The starting design is an 87-residue helical minibinder whose third helix lies across a patch of bacterial thioredoxin made mostly of loops.

Target sequence: MAQDITDASFQAEVIESSEPVLVDFWAPWCGPCRAVSPVLEEIASEHQLRVVKVNVDENQQTAAQYGVLSLPTMILFKDGVEAAKVIGAYPKKKLVAQLALGG

Starting binder sequence: DVDRFERRFRRLLRRFRRALRHFRVDFTDDIRRIFRKYYDAFRRAVRENPDDEELREFEFDNVRSTLKYNLRPYFDPDDLREFRRRY

The two are predicted to dock like this:
């Protein structure tokens, strides 16, 4: 299950992670955010990624830092650097392609 | 079809405009620009995918949520929770 990450924990859990981290910027009232969450869990499991969630209503500093203006927004971090970004919820195949994860 | 999705989005914007009146949020130039920005974004996405209705449904839902997110500064917190629940 995806871990909740906060403004306080983002540096340690995402930026300083030695593993790739897929960050799901979401909000509880966002229908497509809730719908895509289990799809991201599947992708993470299949590609040995760590998936984490940042609630943008509760973590406004991180949302602002990464310019999150659309929901959901998923950002894949590798070695603390943005490797890929997907804006919006889409079918699994499109998400995998846009995250550059291959088959 | 594309026209149906654009009409549906215009109906959403009218519904949101009525919500703003209900919550006594002034329809300022800033809010007008936000509405225009996301309507234009939606039209672009729909027109770029004229043969994929499933994708257009995703785009509609995505843009609706994005619009609700960007309207947040204009509501009092309690009203914002109610707006997001109803709309």
């Amino acid at each position: 299950m995806a871990q909740d990450i906060t403004d306080a924990s983002f540096q340690a859990e995402v930026i300083e992670s030695s593993e790739p981290v897929l960050v799901d910027f979401w909000a509880p009232w966002c229908g497509p955010c809730r719908a895509v969450s289990p799809v991201l869990e599947e992708i993470a499991s299949e590609h040995q990624l760590r998936v984490v969630k940042v609630n943008v209503d509760e973590n406004q500093q991180t949302a602002a830092q990464y310019g999150v203006l659309s929901l959901p927004t998923m950002i894949l971090f590798k070695d603390g650097v943005e490797a890929a970004k997907v804006i919006g919820a889409y079918p699994k195949k499109k998400l995998v392609a846009q995250l550059a994860l291959g088959g | 079809d594309v026209d149906r999705f654009e009409r549906r989005f215009r109906r959403l914007l009218r519904r949101f405009r009525r919500a703003l009146r209900h919550f006594r949020v002034d329809f300022t130039d800033d809010i007008r620009r936000i509405f225009r920005k996301y309507y234009d974004a939606f039209r672009r996405a729909v027109r770029e995918n004229p043969d994929d209705e499933e994708l257009r449904e995703f785009e509609f839902d995505n843009v609706r949520s994005t619009l609700k997110y960007n309207l947040r500064p204009y509501f009092d917190p309690d009203d914002l929770r109610e707006f997001r629940r109803r709309y």

Along that helix, binder L55, F58 and E59 gather around target Y90, while binder N62, T66 and N70 hydrogen-bond to the target backbone at A89, L71 and L69, respectively. Binder D61 and S65 meet target P32. Target W29 is flanked by binder K68, Y69 and, from helix 4, R84. All structures, and all gains, losses and ties in binding, are computed rather than measured. Mutations are made in the binder, each time on the best design so far, called the baseline.

For Y38M, F58M and K68Q, the model expects binding to fall. Methionine 58 reaches target Y90 and P91 but gives up A89, and binder L55 loses target K94. Position 38, on helix 2, loses a marginal contact, while glutamine 68 stays against target W29.

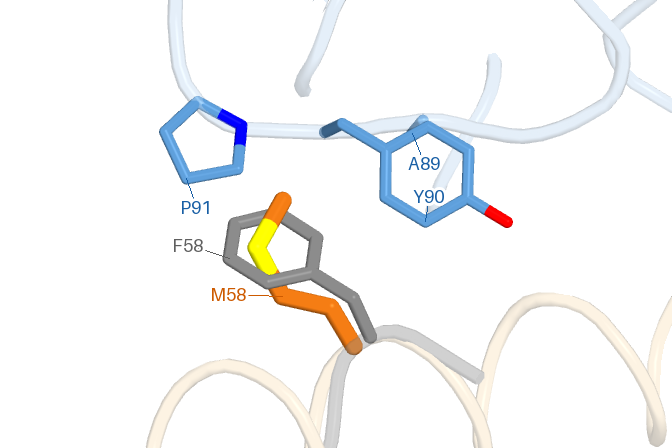
F58M is shown beside target A89, Y90 and P91, with the old side chain gray, the new one orange and target residues blue. Dashes in these pictures mark polar contacts in a single prediction; only those that persist from model to model count as bonds in the text.

With E59K, S65N and K68R in place, predicted binding is far weaker than for the baseline. No reliable pose emerges. Losing the glutamate's hydrogen bond to target Y90, or crowding target C30 and P32 with asparagine, could be responsible.

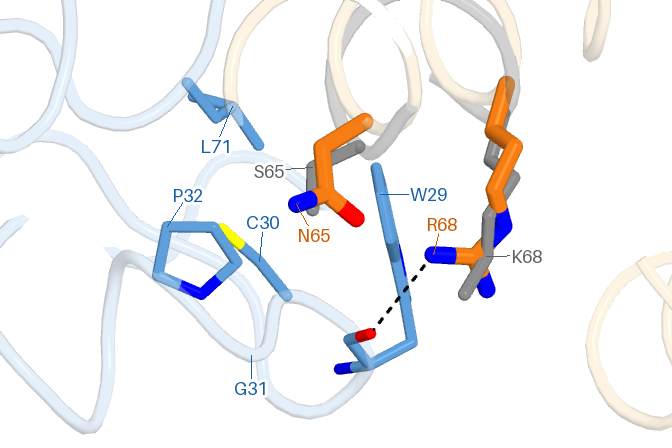
S65N and K68R are shown near target W29, C30 and P32.

Introducing F58L, E59Y and T66S gives a predicted decline in binding. Leucine also misses target A89, and tyrosine touches target Y90 without the glutamate's hydrogen bond. Serine preserves the threonine's contacts. Binder Y38 gains hydrogen bonds to target L69 and S70, apparently without making up the difference.

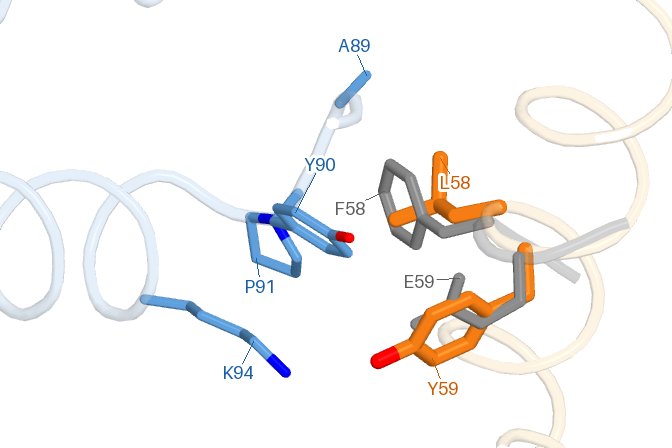
F58L and E59Y are shown with target A89, Y90, P91 and K94.

The mutant carrying F58V and R84V is predicted to underperform the baseline by a wide margin. Valine 58 retains only target Y90, and valine 84 touches target W29 but cannot form the arginine's salt bridge to target D57. Both shortened side chains may contribute.

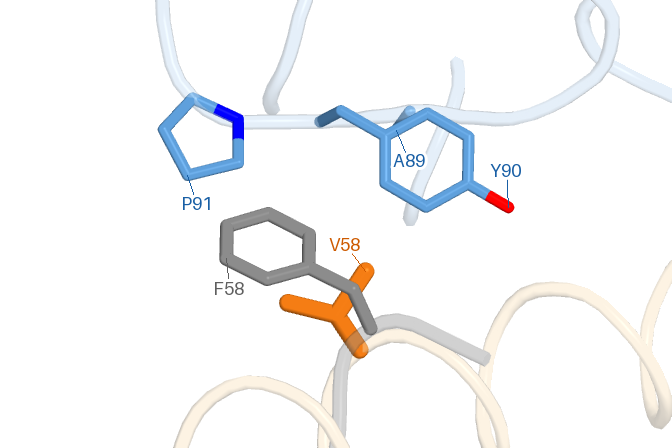
F58V is shown beside target A89, Y90 and P91.

For E59M, T66D and R84Y, binding is expected to fall sharply, and the binder cannot be placed with confidence. Threonine 66 had bonded to the backbone of target L71, where burying a charged aspartate may be costly. The other mutations remove the charged partners of target Y90 and D57.

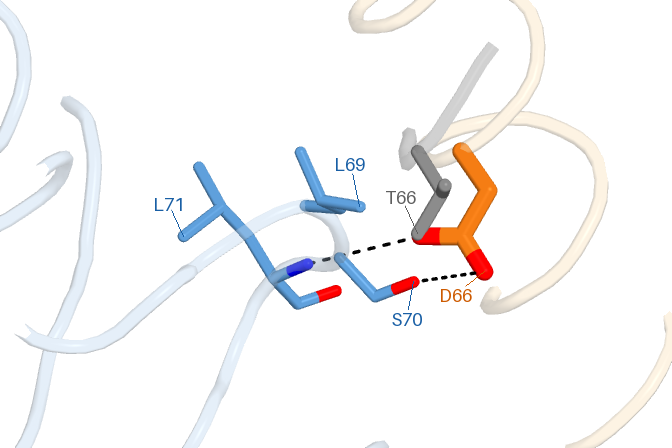
T66D is shown next to target L69, S70 and L71.

With S65A and N70Q in place, computed binding is stronger, and this mutant becomes the baseline. Unchanged contacts leave the gain unexplained: alanine still rests against target C30 and P32, and glutamine still bonds to the backbone of target L69. A methyl group may suit the nonpolar cysteine and proline better than serine does, but neither mutation is tested alone.

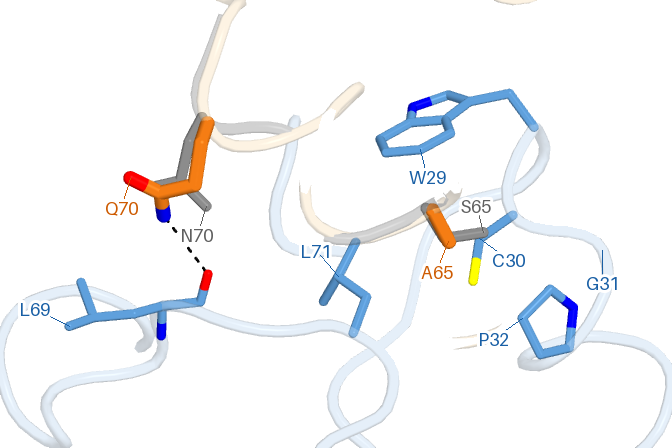
S65A and N70Q are shown with target C30, P32 and L69.

Introducing L55V and N62H brings a steep decline in modelled binding. Valine loses the leucine's hold on target Y90 and K94. Histidine touches more of the target but trades the backbone hydrogen bond at target A89 for one at L71, suggesting that extra contacts need not compensate for a well-placed bond.

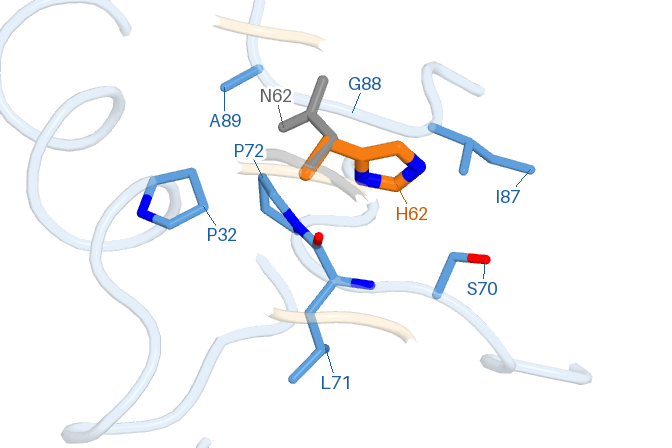
N62H is shown among target S70, L71, I87, G88 and A89.

The binder carrying L55D, A65M and Y69D is predicted to fall far short of the baseline and has no dependable pose. Tyrosine 69 had covered target W29, V56, L69 and L71, a hydrophobic cluster that probably accommodates aspartate poorly. Charge at position 55 and bulk at 65 may add to the cost.

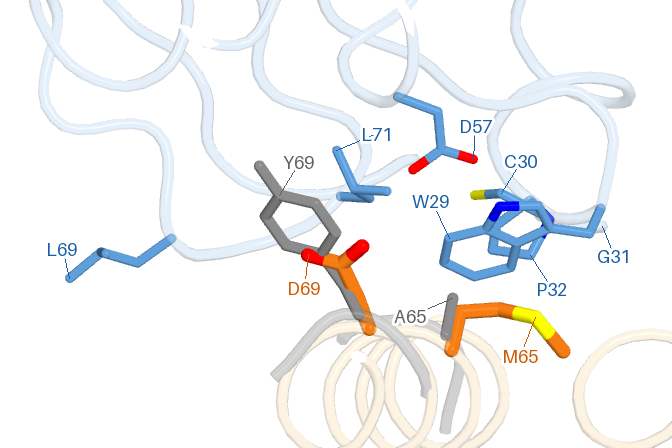
Y69D and A65M are laid onto the earlier design's pose near target W29, P32, L69 and L71.

For E6I, K68M and F75M, the model expects binding to hold, and the baseline is retained. Positions 6, in helix 1, and 75, in a loop, make no lasting target contact before or after. Methionine 68 lies against target W29 as lysine did, suggesting that this contact does not need a charge.

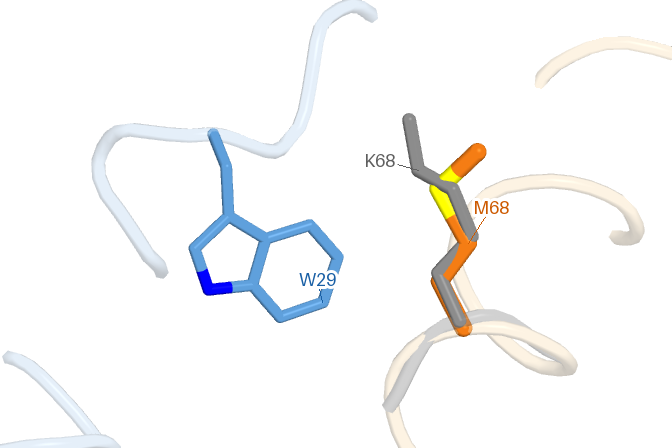
K68M is shown beside target W29.

With E54H and R84K in place, predicted binding is weaker than for the baseline. The contacts do not show why: position 54 only grazes target P91 in either form, and lysine keeps both the contact with target W29 and the salt bridge to target D57.

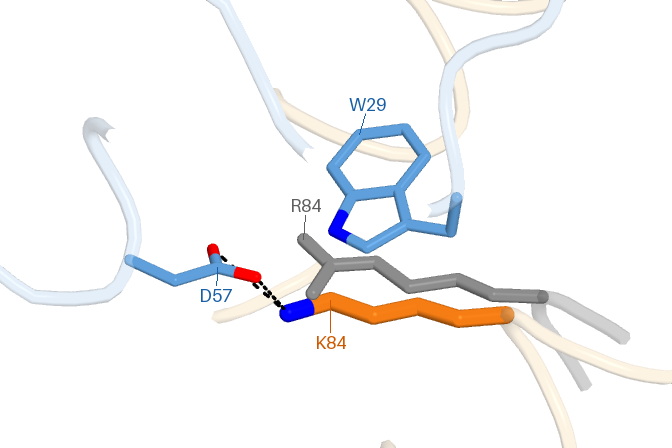
R84K is shown with target W29 and D57.

Introducing E59F, N62H and Q70Y produces a large predicted decline, with no trustworthy pose. The original side chains hydrogen-bond to target Y90, A89 and L69, respectively, and replacing them all with rings plausibly disrupts the alignment of the helix.

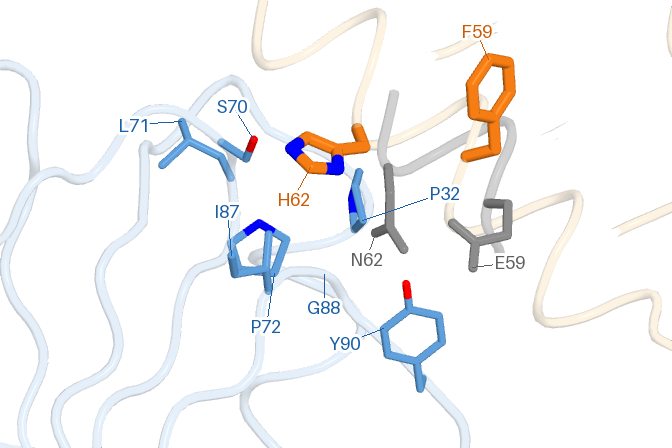
N62H and E59F are laid onto the earlier design's pose near target L71, G88 and Y90.

The mutant carrying F58S and A65L greatly underperforms the baseline in the prediction, and its placement is uncertain. Serine probably leaves target A89, Y90 and P91 poorly covered, while leucine may be too large for the space beside target C30 and P32.

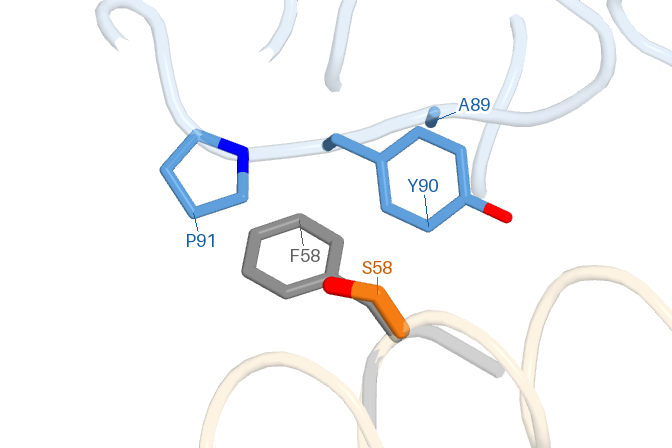
F58S is laid onto the earlier design's pose beside target A89, Y90 and P91.

For P50A, D61A and R84H, the model expects binding to rise, and all three enter the baseline. Histidine gives up the salt bridge to target D57 but adds a hydrogen bond to its contact with target W29. Alanine 61 stays on target P32, sparing that nonpolar ring a neighboring charge. Loop position 50 remains off the interface, while binder L55 shifts from target Y90 and K94 to P91. Any of these changes could contribute.

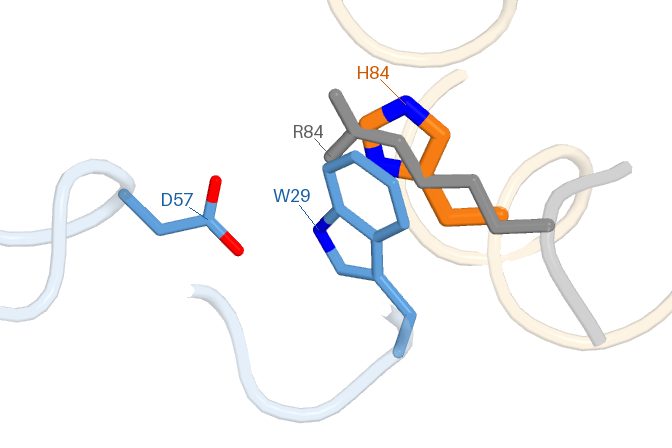
R84H is shown with target W29 and D57.

With Y38F, N62Y and T66S in place, modelled binding is far weaker than for the new baseline. Tyrosine 62 spreads over target S70, L71, I87 and G88 and bonds to S70 but, like histidine, forfeits the backbone bond to target A89. Binder A65 also loses target C30. Position 38 stays peripheral and serine 66 keeps the existing contacts, so N62Y is the likeliest cause.

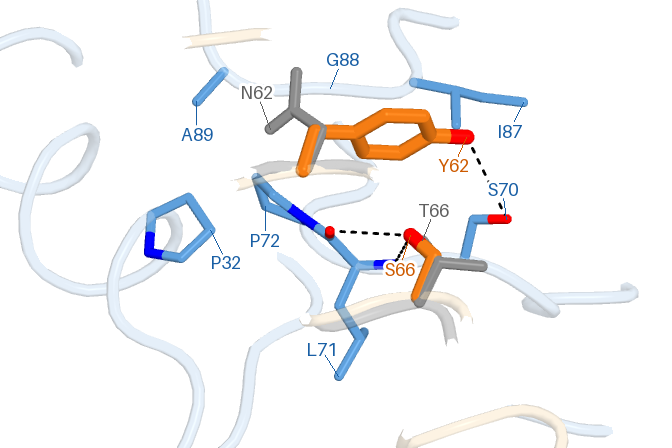
N62Y and T66S are shown among target S70, L71, G88 and A89.

Introducing L55Q and Q70M leads to a decline in computed binding. Glutamine 55 meets target Y90 instead of P91. Methionine 70 touches target L69 but has no amide to bond with its backbone, a plausible source of the loss.

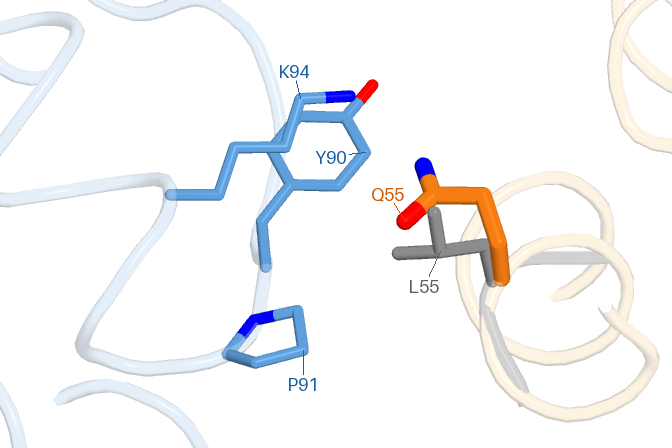
L55Q is shown near target Y90, P91 and K94.

The binder carrying F58I, T66Y and Q70L is expected to bind far less well than the baseline and yields no convincing pose. Isoleucine removes the ring next to target Y90, tyrosine may crowd target S70 and L71, and leucine cannot reproduce the glutamine's hydrogen bond.

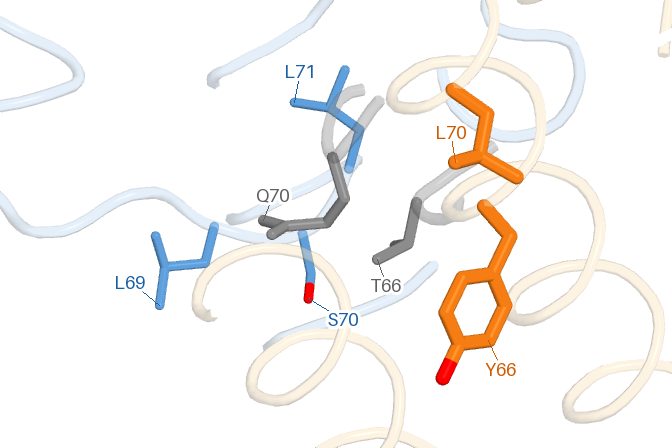
T66Y and Q70L are laid onto the earlier design's pose beside target L69, S70 and L71.

The best design overall carries P50A, D61A, S65A, N70Q and R84H. It is predicted to bind far better than the starting design, with a confidently modelled interface.

Final binder sequence: DVDRFERRFRRLLRRFRRALRHFRVDFTDDIRRIFRKYYDAFRRAVRENADDEELREFEFANVRATLKYQLRPYFDPDDLREFHRRY

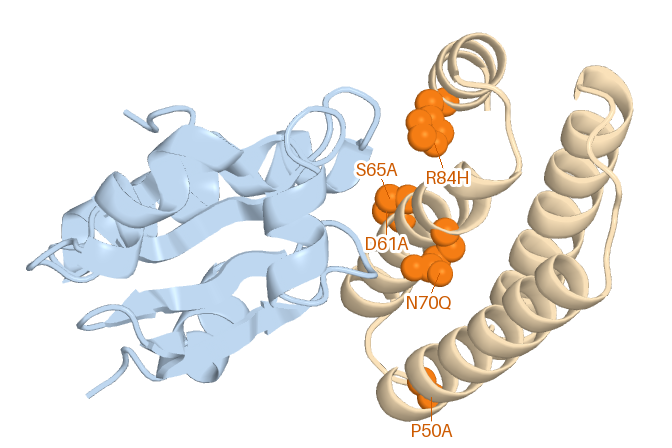
The final complex is shown with the target pale blue, the binder pale orange and the side chains that differ from the start as orange spheres.

Because every mutant combines mutations, preferences at single positions are inferences. The predictions favor a helix that hydrogen-bonds to the target's loop backbone through neutral polar side chains: binder N62 to target A89, binder T66 to target L71, and binder Q70 to target L69. On one side, they favor binder L55, an aromatic F58 and a hydrogen-bonding E59 around target Y90 and P91. On the other, they favor binder Y69 and H84 against target W29, with either lysine or methionine at 68. Small nonpolar residues at binder positions 61 and 65 appear to suit target P32. The predictions disfavor nonaromatic residues at binder position 58, rings at 62, anything larger than serine at 65, aspartate at 66 or 69, and replacements that sacrifice the hydrogen bonds at 59 or 70.